Designing a minibinder for an archaeal nucleotidyl transferase domain

How does a small protein grip a surface where oily side chains lie among arginines and lysines? Burying nonpolar groups is favorable, but taking water away from a charge is costly. That is the problem facing a 93-residue minibinder against the polymerase nucleotidyl transferase domain-containing protein of a Candidatus Lokiarchaeota archaeon. Every structure and binding change described here is a computational prediction, not an experimental observation.

Target sequence: MNSNELKKLREDLIDLKRKNEVVLFGSHVEGGVRPISDIDVAVLSLDKDRDKNLKLQKELLGKFPLKYDIHVFELFPIYIQISIVENYLVLFGDLLDISEYFYKYRKRWDDCKYRILSNQFSSNKERLSLLK

Starting binder sequence: SFLFRFFFMSREELEEEYRELFEKFEEAFDELRRLKSSGSSGSSERARAIVERWDKAYRALFRFLFSIDFDLAEEYLEEFLRYEDELVDILRR

The two are predicted to dock like this:
Amino acid sequence: MNSNELKKLREDLIDLKRKNEVVLFGSHVEGGVRPISDIDVAVLSLDKDRDKNLKLQKELLGKFPLKYDIHVFELFPIYIQISIVENYLVLFGDLLDISEYFYKYRKRWDDCKYRILSNQFSSNKERLSLLK
Amino acid sequence: SFLFRFFFMSREELEEEYRELFEKFEEAFDELRRLKSSGSSGSSERARAIVERWDKAYRALFRFLFSIDFDLAEEYLEEFLRYEDELVDILRR
Repeated sequence: MNSNELKKLREDLIDLKRKNEVVLFGSHVEGGVRPISDIDVAVLSLDKDRDKNLKLQKELLGKFPLKYDIHVFELFPIYIQISIVENYLVLFGDLLDISEYFYKYRKRWDDCKYRILSNQFSSNKERLSLLK
Repeated sequence: SFLFRFFFMSREELEEEYRELFEKFEEAFDELRRLKSSGSSGSSERARAIVERWDKAYRALFRFLFSIDFDLAEEYLEEFLRYEDELVDILRR
């Protein structure tokens, strides 16, 4: 994504800046963008309270152009959260604070993955195939 | 898509889903315990059916846990992991 596209993105989404750290993820960060692809945007609440995060998600509805697919990061399933923390671009917020927050997710996944994927039987790998 | 199945569910709704799945897993695991403790599972067909029922319940529970957010899944994973250790012990006997 070039600097002009990024500037337009930040202008369109400026109302997110006041309350939240915000990252871009998905095809517009990883490449493979199709001309009509939605732009994936994650809003970081920094709060683990799911009911509060659902309220935030509802507040985001209808406020931005439809081409922006805006979701609260903390509501995503684990595998999407991990995908984001491994490859993202900061739109709003402190780069180091976001990096530190995401590092905690990567560390938790590494700890959890090891405990789950640690195989004391041959069949555990087959059971874990559903996690893809 | 499966991505959005649980995305909008409240904590209470997700806990209800978890408890239903965990109950099925727990029932299947108890059946597996009884099979191993009896030592009389000479019928390989019955033993295989019990293992298959357990495996199905295990996969359903696990798929659910990885389809919800990490913070909530971590609470449930701690309970689940104790059964994994016990399973290893049972099958080694």

Each variant edits the binder and is compared with the running best, which is initially the starting design.

1. What happens with Phe7 to Leu and Glu84 to Phe? Phe7, in the first helix, lies against target Gln57, His71, Leu75 and Phe76, and its backbone hydrogen-bonds to target Arg50. Glu84, in the fourth, grazes target Phe121 and Arg127. The variant greatly underperforms in silico, and no reliable complex emerges. Leucine may be a poor substitute for the broad ring, although either edit could be responsible.

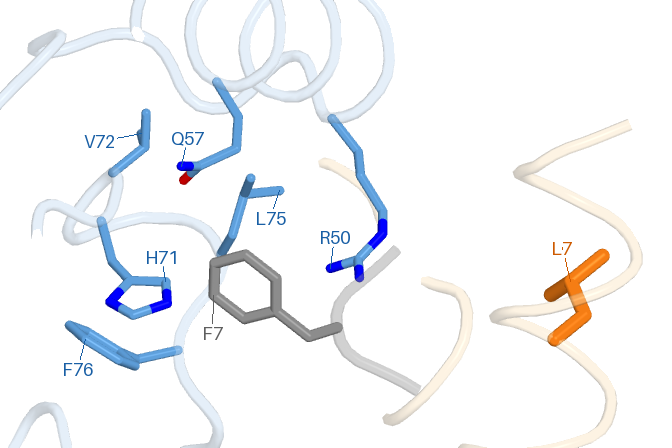
Phe7 to Leu on the earlier pose near target Gln57, His71, Leu75 and Phe76, with the old side chain gray, the new orange and target residues blue. The close-ups each come from a single predicted structure, whose polar contacts are dashed; a bond that most other predictions lack is treated as absent in the text.

2. What about Phe7 to Thr, at that same patch, with Leu65 to Tyr, where the third helix brushes target Ile78? This variant is predicted to bind more weakly. Thr7 retains only target Leu75, Tyr65 adds nothing, and binder Ala73 loses its contact with target Ile78. A small polar side chain probably cannot cover the surface that phenylalanine does.

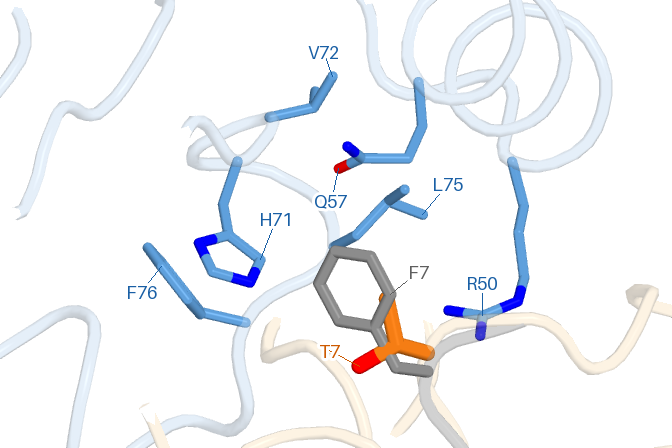
Phe7 to Thr, with target Arg50, Gln57, His71, Leu75 and Phe76.

3. In the fourth helix, Ala73 rests on target Ile78 and Glu74 forms a salt bridge with target Arg108. How do Ala73 to Ile and Glu74 to Lys fare? They underperform in silico by a wide margin. Ile73 only skims Ile78, and Lys74 has no lasting partner. Placing a positive charge near arginine is a likely cost, and isoleucine may also fit poorly.

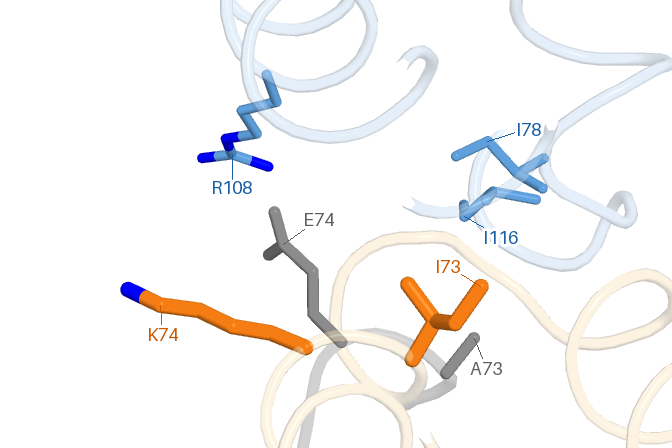
Glu74 to Lys and Ala73 to Ile, with target Ile78, Arg108 and Ile116.

4. What follows from Arg59 to Phe and Phe66 to Met in the third helix? Arg59 has no stable contact, while Phe66 nestles against target Ile78, Trp109 and Ile116. Predicted binding is about the same, so the starting design stays. Phe59 reaches target Arg127 and binder Asp85 pairs with target Arg115, but Met66 keeps only Ile78. The gains and losses may cancel.

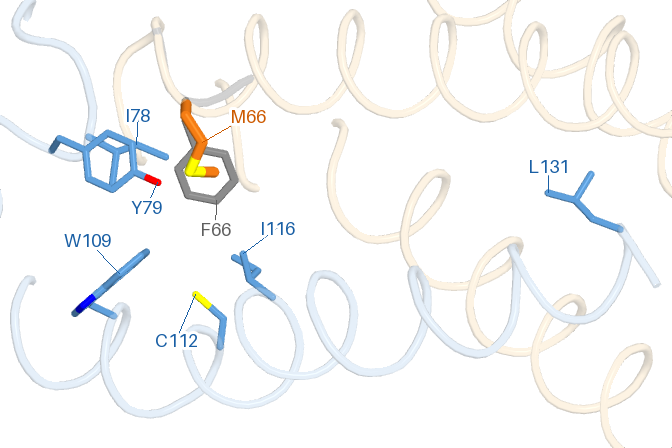
Phe66 to Met, with target Ile78, Tyr79, Trp109 and Ile116.

5. Tyr58, in the third helix, leans on target Arg127, and Leu81, in the fourth, on target Arg115. What do Tyr58 to Glu and Leu81 to Glu do? The variant outperforms in silico and becomes the running best, carrying both edits forward. Glu58 forms a salt bridge with Arg127 and a hydrogen bond with target Asn119. Glu81 still lies along Arg115 and now pairs with its charge. Glutamate probably suits these arginines because it offers both a short carbon chain and an opposite charge, though neither edit is tested alone.

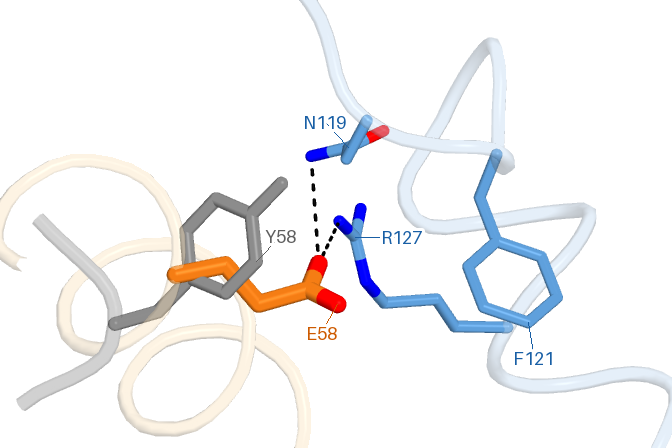
Tyr58 to Glu, with target Asn119, Phe121 and Arg127.

6. How does the design respond to Phe4 to Leu and Ile68 to Val? In the running best, first-helix Phe4 contacts target His71, Phe76, Pro77 and Ile80, while loop residue Ile68 shares a backbone hydrogen bond with target Ile78. Computed binding hardly changes, and neither edit is kept. Leu4 holds on to Phe76 and Pro77, and Val68 preserves the hydrogen bond. Smaller nonpolar side chains appear sufficient at both positions.

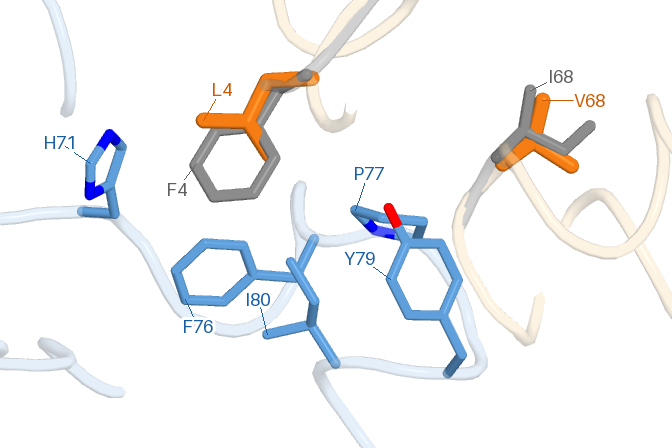
Phe4 to Leu and Ile68 to Val, with target His71, Phe76, Pro77 and Ile80.

7. Arg48, in the third helix, touches target Leu128, and Arg92, near the binder's end, touches target Leu130. What comes of Arg48 to Gln and Arg92 to Leu? The variant performs about equally in silico and is set aside. Gln48 makes only glancing contact, while Leu92 stays against Leu130. Neither positive charge seems essential, which is reasonable beside uncharged partners.

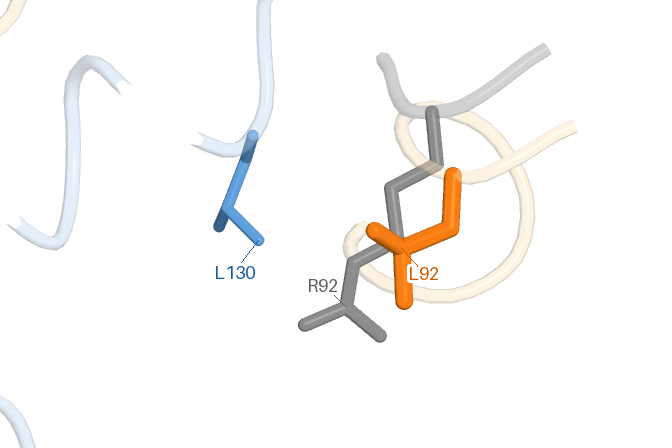
Arg92 to Leu, with target Leu130.

8. What is the effect of Ile68 to Arg with Phe70 to Glu? Ile68 bonds to the backbone of target Ile78. Phe70, opening the fourth helix, sits among target Ile78, Ile82, Tyr105, Arg108, Trp109 and Cys112, with a backbone hydrogen bond to target Gln81. The variant is predicted to bind far more weakly, and its placement is uncertain. Burying a carboxylate in this mostly nonpolar pocket is a plausible cause, but Arg68 may contribute.

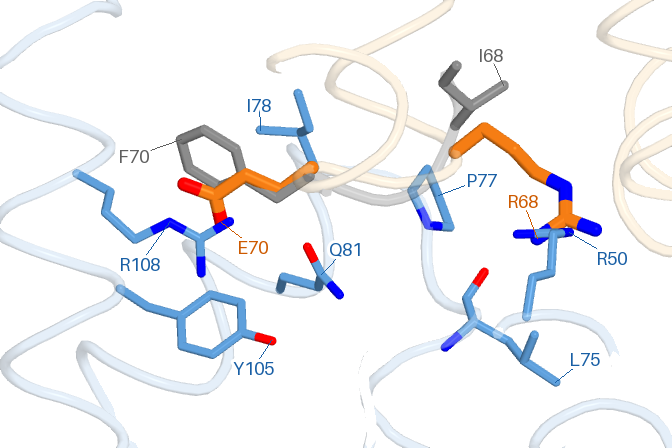
Phe70 to Glu and Ile68 to Arg on the earlier pose, with target Ile78, Gln81, Tyr105 and Arg108.

9. What if Phe66 to Met is paired with Glu84 to Asp? Phe66 now touches target Ile78, Tyr79, Trp109 and Ile116 and shares a backbone hydrogen bond with Ile78, while Glu84 just reaches target Gln120. Predicted binding stays level, leaving the running best in place. Met66 keeps that bond and meets target Tyr79, Trp109, Ile116 and Leu117, and Asp84 remains peripheral. Flexible, oily methionine seems able to stand in for the ring.

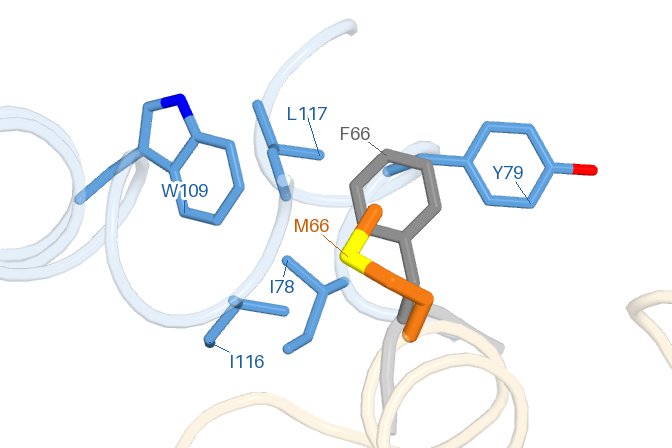
Phe66 to Met, with target Ile78, Tyr79, Trp109, Ile116 and Leu117.

10. In the second helix, Leu14 contacts target Arg50 and Leu32 contacts target Leu131. Where do Leu14 to Phe and Leu32 to Glu lead? The variant underperforms severely in silico, with no dependable arrangement on the target. The larger ring may crowd its neighbors, or glutamate may disrupt nonpolar packing, but there are no trustworthy contacts to decide between these ideas.

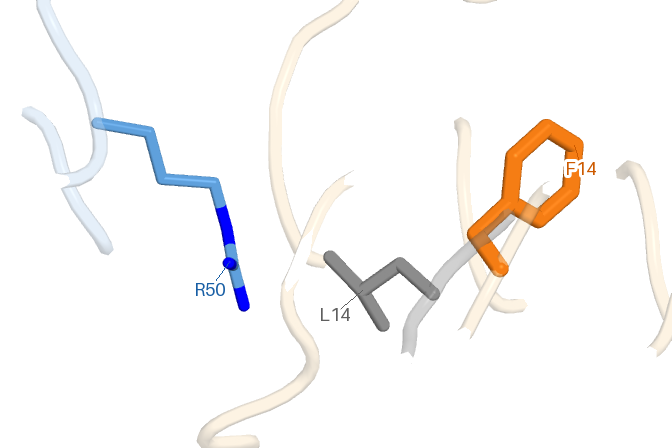
Leu14 to Phe, with target Arg50.

11. What should we expect from Ser67 to Leu and Phe70 to Tyr? Ser67, ending the third helix, grazes target Pro77, and Phe70 fills the pocket beside target Trp109. Much weaker binding is predicted. Leu67 reaches target Ile78 and Ile116, but Tyr70 leaves most of the pocket, touching target Arg108 and hydrogen-bonding to target Asp111. The binder shifts, and its Phe7 loses target Gln57, His71 and Leu75. The hydroxyl may need a polar partner outside the pocket, though the added bulk at 67 could also drive the shift.

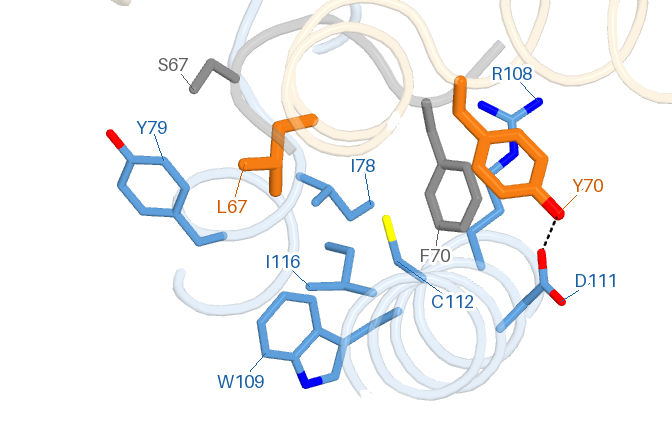
Phe70 to Tyr and Ser67 to Leu, with target Ile78, Arg108, Trp109, Asp111 and Ile116.

12. Along the fourth helix, Phe80 has no persistent target contact and Val88 rests on target Leu130. How do Phe80 to Tyr and Val88 to Ile compare? The variant is predicted to bind more tightly, and both edits join the running best. Tyr80 only brushes target Arg115 and Arg127, and Ile88 only brushes Leu130, so their own contacts do not explain the gain. Elsewhere, binder Glu58 and Glu84 acquire salt bridges to Arg115, suggesting an indirect benefit from how the helices settle.

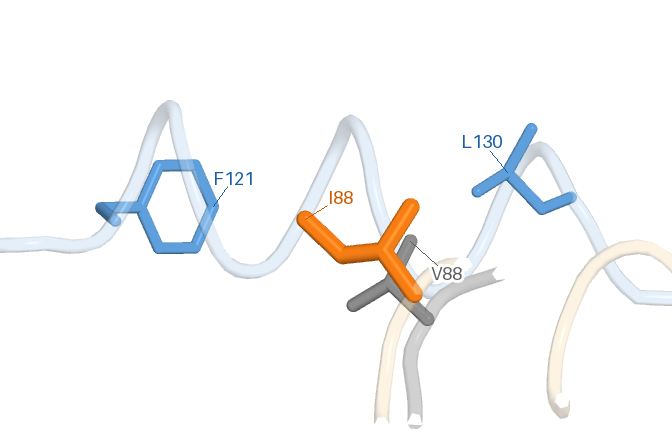
Val88 to Ile, with target Phe121 and Leu130.

13. What results from Val51 to Ser and Leu77 to Ala? Third-helix Val51 meets target Leu128, and fourth-helix Leu77 lightly touches target Cys112. In silico, the variant underperforms heavily and cannot be placed reliably. Both edits remove nonpolar bulk, which may support the binder's own fold as well as its interface.

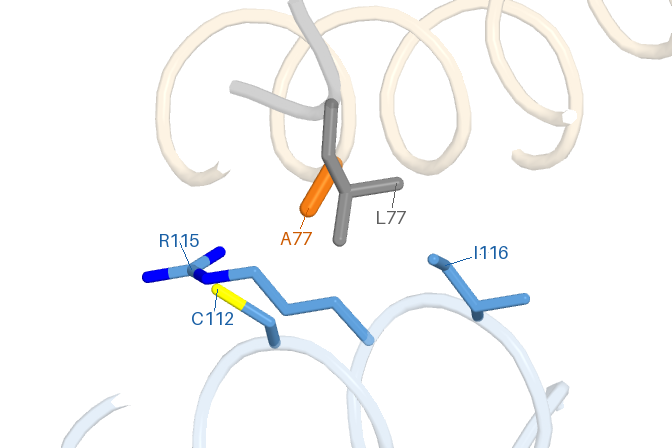
Leu77 to Ala, with target Cys112, Arg115 and Ile116.

14. Ile68 makes its backbone bond to target Ile78, while fourth-helix Asp71 touches target Lys48 and forms a salt bridge with target Arg108. What do Ile68 to Leu and Asp71 to Gln bring? The variant underperforms in silico. Leu68 keeps its bond and Gln71 still meets Lys48, but the salt bridge disappears, as does the backbone bond from binder Phe66 to Ile78. Losing the negative charge probably matters, although leucine could also disturb the loop.

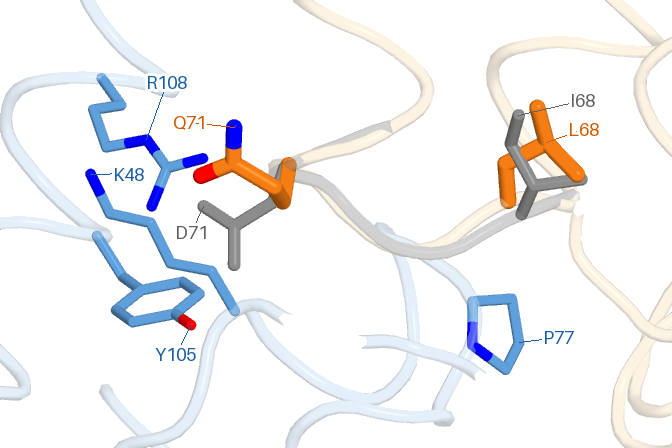
Asp71 to Gln and Ile68 to Leu, with target Lys48, Pro77, Tyr105 and Arg108.

15. How about Phe8 to Val and Leu91 to Asp? Loop residue Phe8 skims target Arg50, Leu54 and Gln57, and fourth-helix Leu91 lies against target Arg127 and Leu130. This design is predicted to bind much more weakly. Val8 stays marginal, Asp91 keeps only Leu130, and binder Glu58 loses its bridge to target Arg115. Aspartate forms no salt bridge with Arg127, so it may simply leave a charge against an oily surface. Removing the ring at 8 could add to the cost.

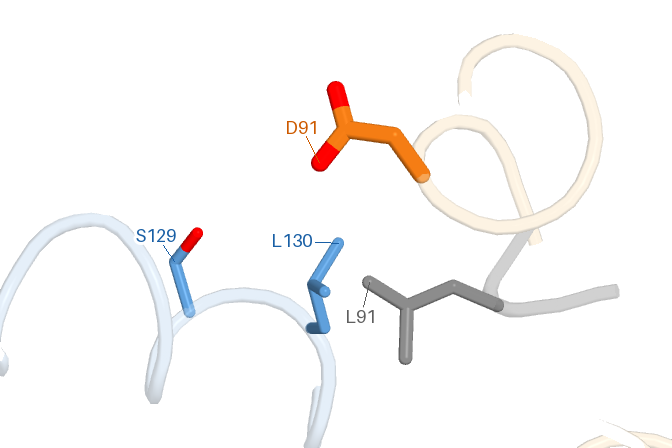
Leu91 to Asp, with the old binder laid onto the new pose beside target Ser129 and Leu130.

16. Third-helix Asp55 contacts target Asn124, and Ala73 sits against target Ile78. What happens with Asp55 to Glu and Ala73 to Asp? The variant sharply underperforms in silico and yields no convincing complex. Because the first edit conserves charge, suspicion falls on pressing aspartate against isoleucine. Together with the Ile73 variant, this suggests a need for a small nonpolar residue, though neither isolates the position.

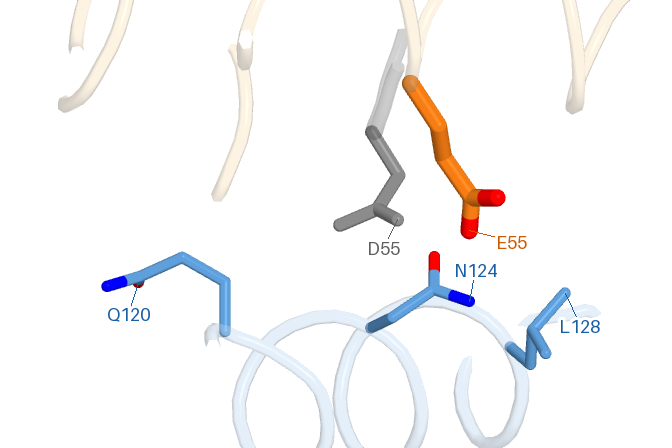
Asp55 to Glu on the earlier pose, with target Gln120, Asn124 and Leu128.

17. What do Phe66 to Met and Phe70 to Met do together? Both rings contact target Ile78 and Trp109, with Phe66 extending toward target Ile116 and Phe70 toward target Tyr105. Predicted binding is essentially unchanged, and the edits are not adopted. The methionines preserve both backbone hydrogen bonds and most of the packing, although Met66 loses target Tyr79 and Met70 loses target Cys112. Nonpolar bulk appears to matter more here than aromaticity.

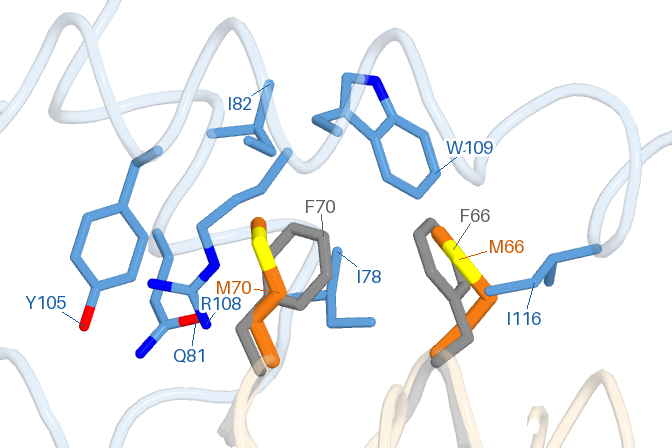
Phe70 to Met and Phe66 to Met, with target Ile78, Ile82, Tyr105, Trp109 and Ile116.

The overall best is variant 12, which carries Tyr58 to Glu, Phe80 to Tyr, Leu81 to Glu and Val88 to Ile. It is predicted to bind far more tightly than the starting design, and its interface is modelled with confidence.

Final binder sequence: SFLFRFFFMSREELEEEYRELFEKFEEAFDELRRLKSSGSSGSSERARAIVERWDKAERALFRFLFSIDFDLAEEYLEEYERYEDELIDILRR

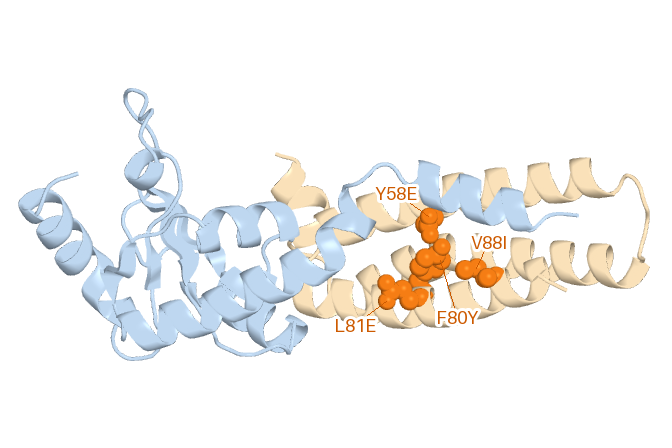
The whole final complex, with the target pale blue, the binder pale orange and side chains that differ from the start as orange spheres.

The predictions favor a nonpolar center flanked by well-placed acids. Binder positions 66 and 70 cover the region around target Ile78 and Trp109, where phenylalanine or methionine serves. Backbone hydrogen bonds from binder residues 66, 68 and 70 secure this region, with small Ala73 alongside. Binder Phe7 covers a separate patch around target His71 and Leu75 and seems to need its ring, while the nearby binder backbone and Asp69 engage target Arg50.

Around that center, the favored binder offers Glu58, Glu81 and Glu84 to the target's Arg115 and Arg127 patch, and Asp71 and Glu74 to target Arg108. It keeps its own Val51 and Leu91 nonpolar against target Leu128 and Leu130.

Because the edits come in pairs, rules for single positions remain inferences. Within that limit, the predictions argue against shrinking binder Phe7, adding a charge or hydroxyl at 70, enlarging 73, removing the acids that face target Arg108, and placing polar or charged side chains where the binder meets the target's leucines and isoleucines.